Side-chain replacements in a nanobody modelled against a four-helix bundle protein

The starting design was a 120-residue nanobody that lay across the helices of a four-helix bundle protein from Flavobacteriales, using its framework as well as its CDR loops. All structures and binding effects described here were computed, and however plausible they seem, none was measured.

Target sequence: MPSIKFLKKEINNSIGEIIEDVYTWQLSNPNSDLKKSDLIIDKAISVFDDLILKIHKNRKEGKNNGFKIIKEDLNSAIVELNNSLSKLS

Starting nanobody: QVQLQESGGGLVQAGGSLRLSCAASGSSISDYSLGWYRQAPGKQRELVAHSESDGSPGYADSVKGRFTISRDNAKNTVYLQMNSLKPEDTAVYYCNAWRNNPDGPSATYWGQGTQVTVSS

Residues are numbered sequentially along each chain, not by an antibody scheme. In the framework, Y37 hydrogen-bonded to target Q26, R45 formed a salt bridge with target D38, and L47 rested on target Y23, Q26 and L27. Nanobody S33, H50 and E52 gathered around target E20. In CDR3, W98 lay against target I19 and Y23, N100 and P102 met target F48, and S106 hydrogen-bonded to target D49. Every replacement was made in the nanobody, on the running best, which was initially this design.

The first variant was G104S+T108Y, in CDR3, where G104 had grazed target D49 and T108 target I45. The model suggested that the pair hindered recognition of the target. It gave no reliable pose, and neither replacement could be blamed individually.

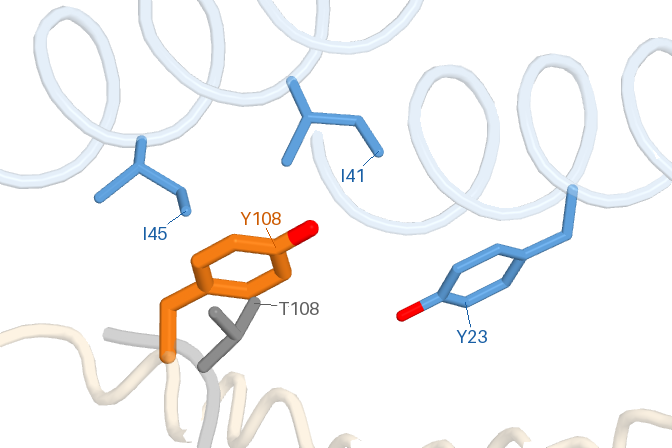
T108Y near target Y23, I41 and I45, with the old side chain in gray, the new one in orange and target residues in blue. Only one of the repeated predictions is pictured each time, with dashes for its possible hydrogen bonds; the discussion ignores those that don't recur across predictions.

P102G removed the proline ring that had rested on target F48. The predicted interaction lost much of its strength against the running best. The variant could not be placed with confidence; glycine probably gave up both a nonpolar contact and a restraint on the loop.

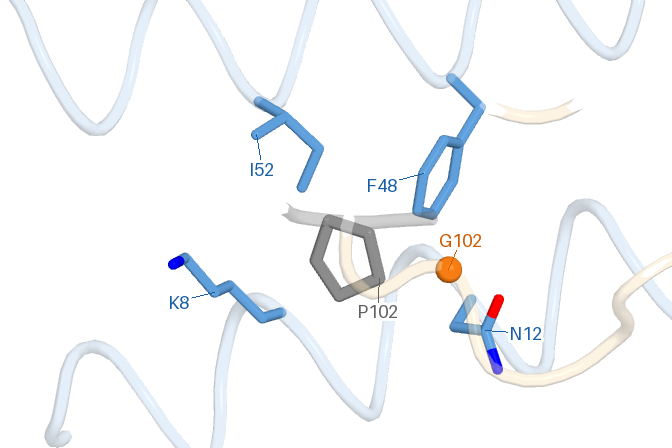
P102G, laid onto the earlier design's pose, near target K8, N12, F48 and I52.

H50S+G58D altered CDR2, where H50 had hydrogen-bonded to target E20 and leaned on Y23, and G58 had brushed target L27. The expected effect on affinity was strongly detrimental. No dependable pose emerged. Losing the histidine ring or placing a charge beside a leucine could each have contributed.

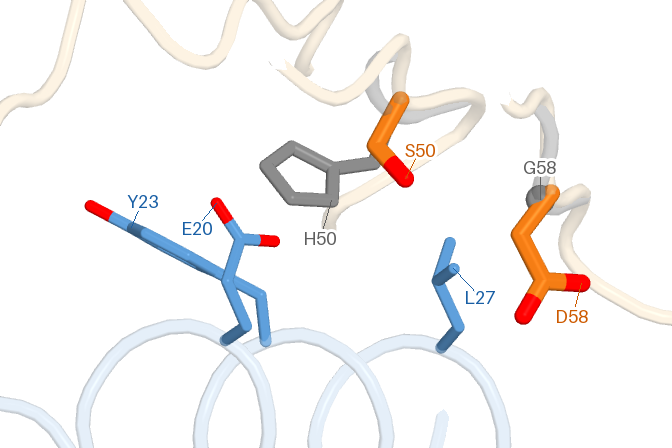
H50S+G58D, laid onto the earlier design's pose, near target E20, Y23 and L27.

P102V exchanged the proline on target F48 for a branched nonpolar residue. Versus the running best, it was predicted to bind much worse. Its placement was uncertain, and nonpolar character alone was evidently no substitute for proline in this loop.

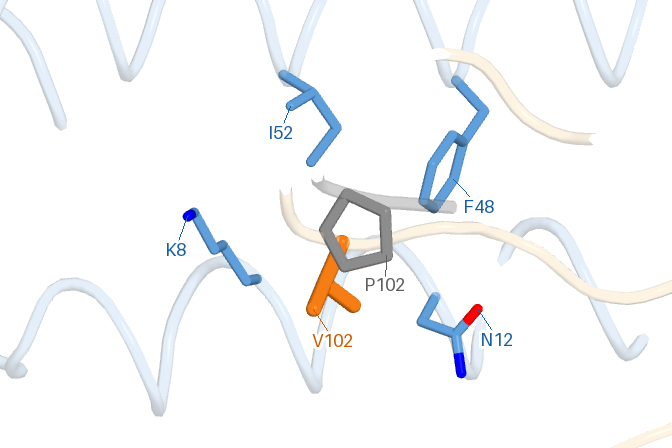
P102V near target K8, N12, F48 and I52.

N100D+G104Y replaced an asparagine that had hydrogen-bonded to target N12 and touched F48, along with the glycine near target D49. The computed change in binding was a large decrease, without a trustworthy pose. A carboxylate may have been ill suited to the surface around F48, although the bulky tyrosine could also have disturbed the loop.

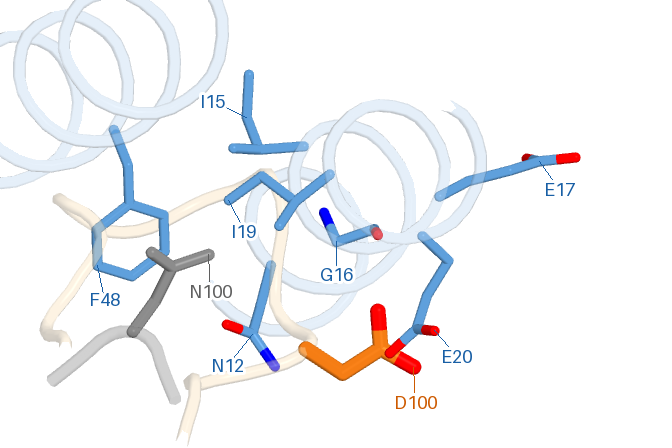
N100D, laid onto the earlier design's pose, near target N12, I15, I19, E20 and F48.

E52Q+Y59R changed two CDR2 residues: E52 had sat against the like-charged target E20, and Y59 had skimmed target L27. The model suggested that the pair greatly hindered recognition. The pose was unresolved, so any benefit of neutralizing E52 could not be separated from the effect of the arginine.

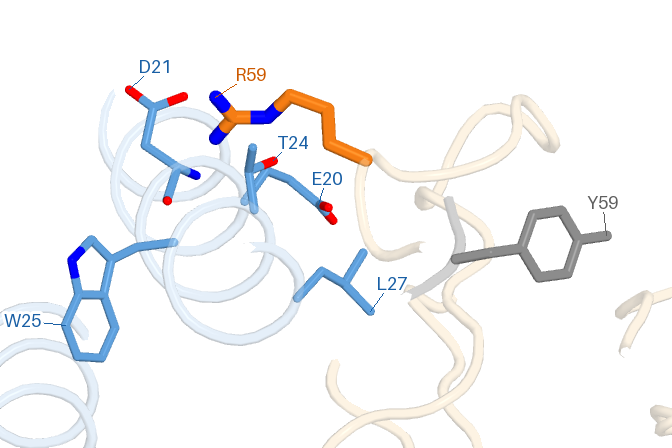
Y59R, laid onto the earlier design's pose, near target E20, D21, T24, W25 and L27.

S53D replaced a CDR2 serine in marginal contact with target E20. The modelled interaction was far weaker than that of the running best. No pose was well supported; an added negative charge near E20 and the nanobody's own E52 was a plausible cause.

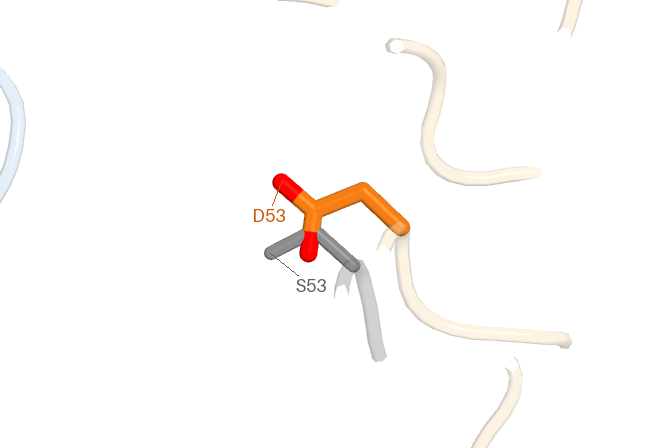
S53D, with no target residue close enough to be drawn.

P105Y replaced a CDR3 proline that had only brushed target D49. Its predicted effect on affinity was highly detrimental, and the complex had no clear arrangement. Since the proline made so little contact, it may have served mainly to shape the loop beside S106.

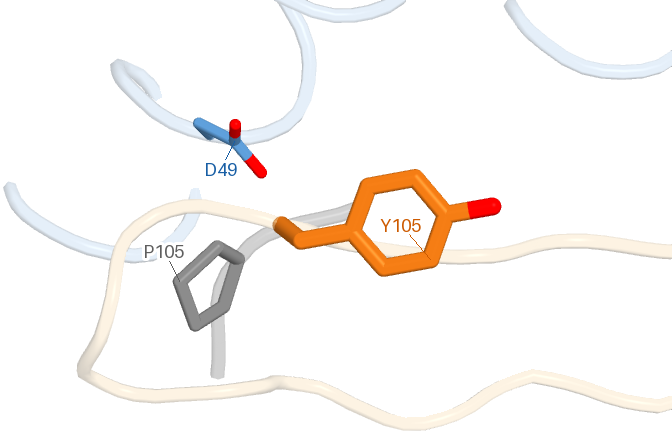
P105Y near target D49.

N101E changed a CDR3 residue at the fringe of target F48 and D49. The variant was expected to bind much worse than the running best. It could not be positioned reliably, and repulsion between the glutamate and D49 offered a likely explanation.

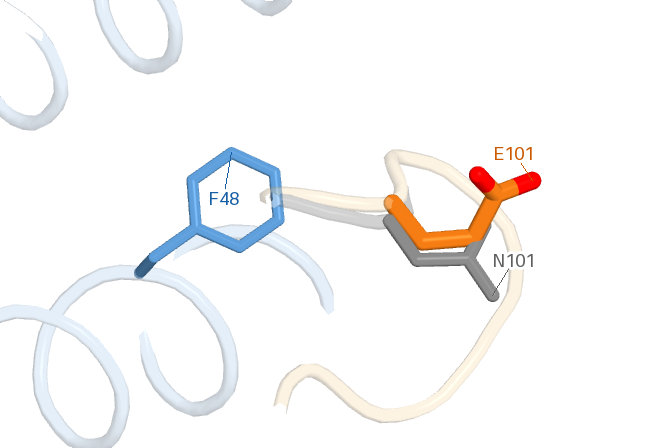
N101E near target F48.

P102Q put a flexible polar side chain in place of the proline on target F48. The predicted change in binding was a decrease, again with an uncertain pose. Glycine, valine and glutamine had all fallen short as lone replacements here, suggesting that the starting loop relied on proline's rigidity.

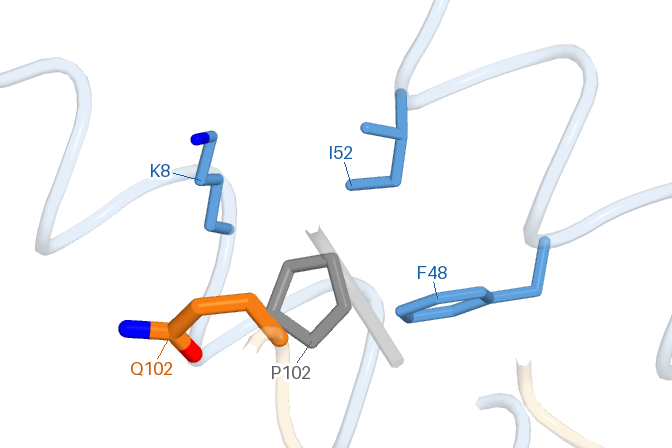
P102Q, laid onto the earlier design's pose, near target K8, F48 and I52.

N100L+P102V replaced both residues lying on target F48, including the asparagine bonded to target N12. The model suggested that the pair enhanced recognition, and it became the running best. L100 gave up the hydrogen bond but nestled among target I15, I19, I45 and F48, while V102 touched target K8 and F48. Framework Q44 also gained contact with target N31 and S32. Because P102V alone had been unfavorable, the gain probably came from leucine filling this hydrophobic patch, or from the two residues acting together.

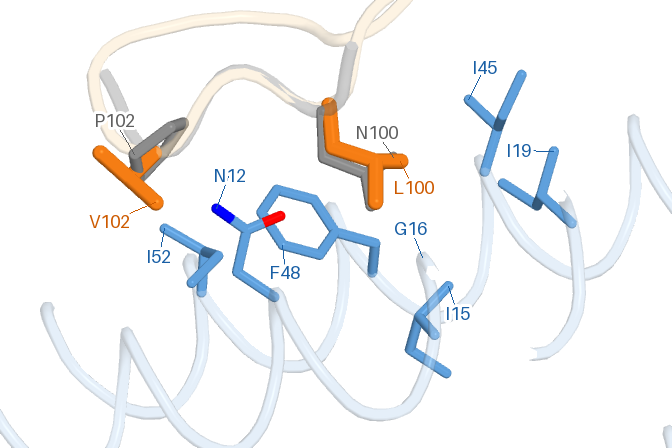
N100L+P102V near target N12, I15, I19, I45, F48 and I52.

S56K replaced a CDR2 serine that had no persistent contact with the target. The predicted interaction gained strength over the running best, and the lysine was carried forward. It made no lasting contact either, although the hydrogen bond from H50 to target E20 reappeared. The contacts gave no direct explanation; a positive charge may have complemented the acidic surface from a distance.

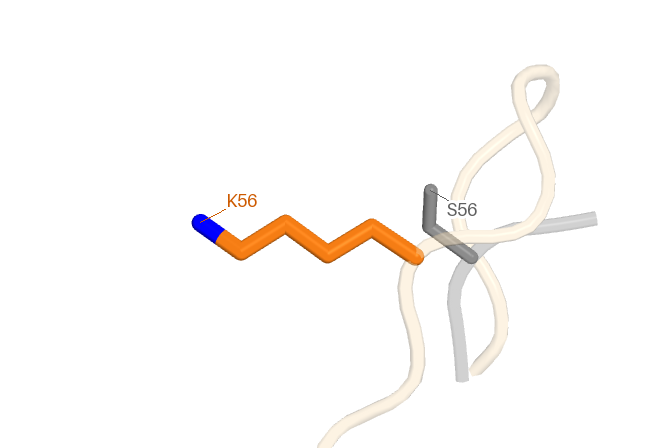
S56K, with no target residue close enough to be drawn.

P105S replaced the proline at the edge of target D49 with a small polar residue. The expected effect on affinity was detrimental. Serine kept the same faint contact, so the contacts did not account for the loss. With both a large and a small replacement unfavorable, proline's hold on the backbone seemed the likelier factor.

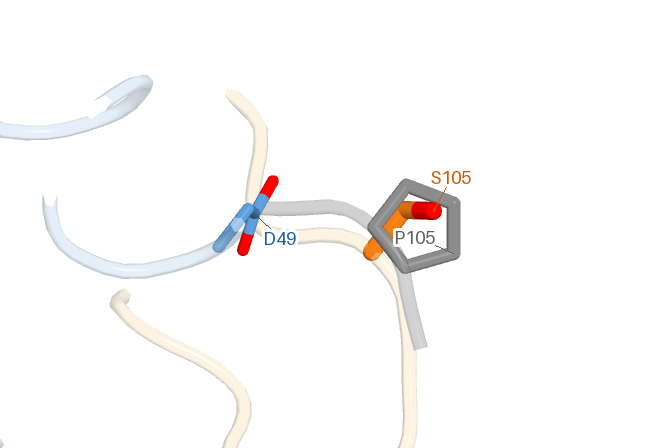
P105S near target D49.

A107G removed a CDR3 methyl group that had made no stable target contact. Versus the running best, the variant was predicted to bind better, and it was retained. G107 lightly touched target I45, while a hydrogen bond that W98 had by then formed with target Y23 was lost. Glycine may have let the loop settle closer to the helix.

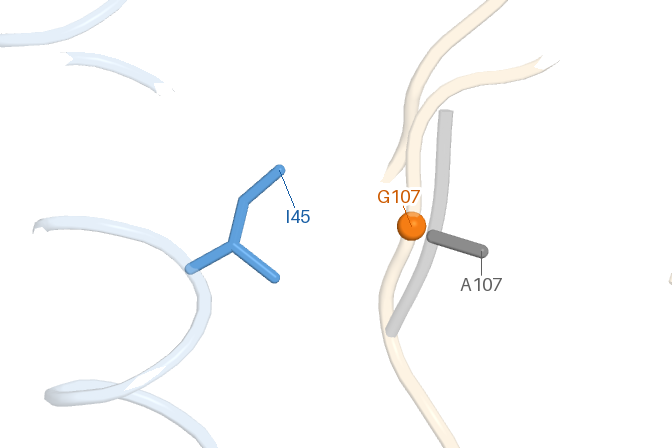
A107G near target I45.

S33G+E52T replaced the CDR1 serine that hydrogen-bonded to target E20 and the CDR2 glutamate crowding that same residue. The computed change in binding was an increase, and both replacements were kept. G33 no longer held a target contact, whereas T52 rested on E20 without a charge. Relief of repulsion plausibly outweighed the lost hydrogen bond, but neither replacement was tested alone, and the earlier E52Q+Y59R showed that removing this charge did not guarantee a gain.

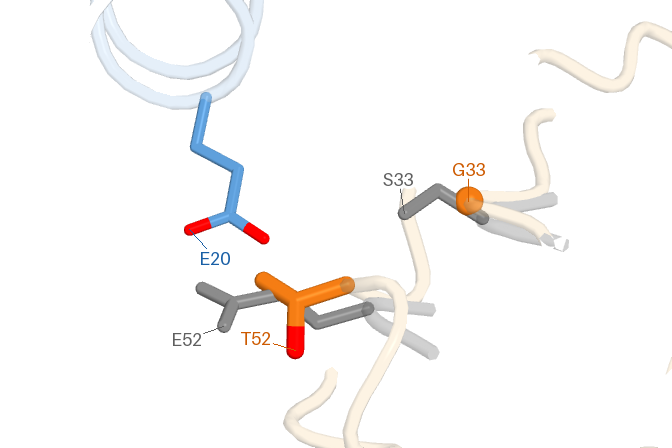
S33G+E52T near target E20.

G107Y put an aromatic ring on the glycine that grazed target I45. The model suggested that it hindered recognition. The tyrosine found no consistent target contact. Glycine had now outranked both alanine and tyrosine, pointing to a need for close approach or backbone freedom.

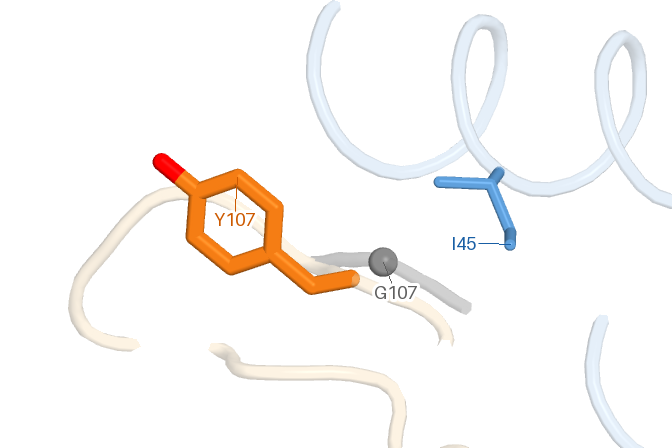
G107Y near target I45.

N101P replaced the asparagine bordering target F48 and D49. The modelled interaction lost strength against the running best. P101 brushed only F48, and although the backbone of L100 gained a hydrogen bond to target N12, V102 lost its contact with F48. Proline probably bent the loop away from its better fit.

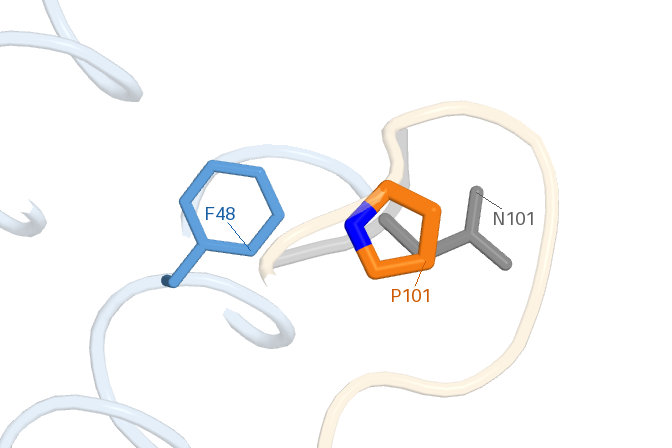
N101P near target F48.

L100Y enlarged the residue seated among target I15, I19, I45 and F48. The predicted effect on affinity was strongly detrimental. Tyrosine touched target N12, I15, G16, I19 and F48 and hydrogen-bonded to the backbone of G16, but no longer reached I45. W98 regained its bond to target Y23 but left E20, and the hydrogen bonds from N96 to target Y23 and from the S106 backbone to target D49 disappeared. The ring appeared too large for the site, gaining local contacts while displacing the rest of CDR3.

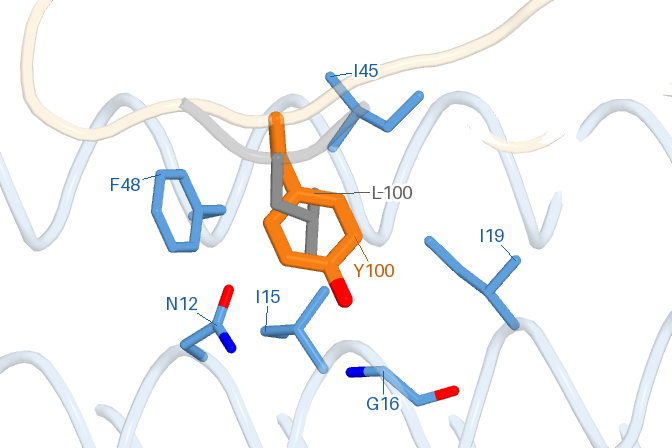
L100Y near target N12, I15, G16, I19, I45 and F48.

The best design overall carried S33G+E52T+S56K+N100L+P102V+A107G. It had a confidently modelled interface and was predicted to bind far better than the starting design.

Final nanobody: QVQLQESGGGLVQAGGSLRLSCAASGSSISDYGLGWYRQAPGKQRELVAHSTSDGKPGYADSVKGRFTISRDNAKNTVYLQMNSLKPEDTAVYYCNAWRLNVDGPSGTYWGQGTQVTVSS

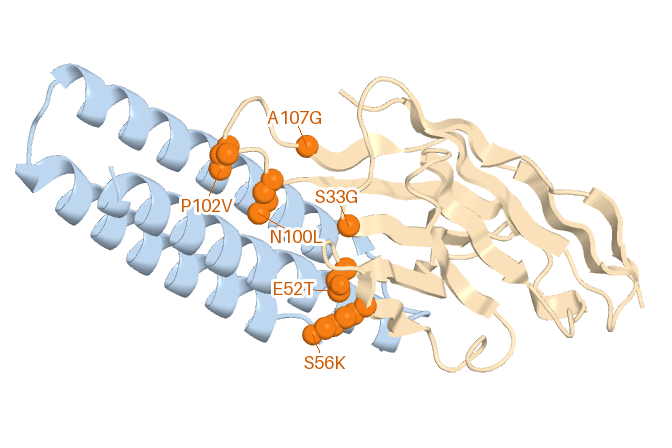
The whole final complex, with the target in pale blue, the nanobody in pale orange and side chains that differ from the start as orange spheres.

Taken together, the predictions favored a medium-sized aliphatic residue at nanobody position 100 to fill the patch formed by target I15, I19, I45 and F48, with V102 beside it on F48; valine was favored only in company with L100. Around target Y23, the final model relied on the rings of Y37, H50 and W98, on L47 and on a hydrogen bond from N96. Its other polar anchors were Y37 to target Q26, R45 to target D38 and S106 to target D49. Of these residues around Y23 and the anchors, only H50 was varied, and only in a pair, so their importance was inferred from their contacts.

Elsewhere, the predictions favored a small neutral residue at 52 facing target E20, together with glycine at 33, as well as lysine at 56, asparagine at 101, proline at 105 and glycine at 107. They disfavored added negative charge near target E20 or D49, aromatic bulk at 100, 105 or 107, and proline at 101. In these models, a nonpolar side chain of the proper size and a well-seated CDR3 appeared to matter more than any single added hydrogen bond.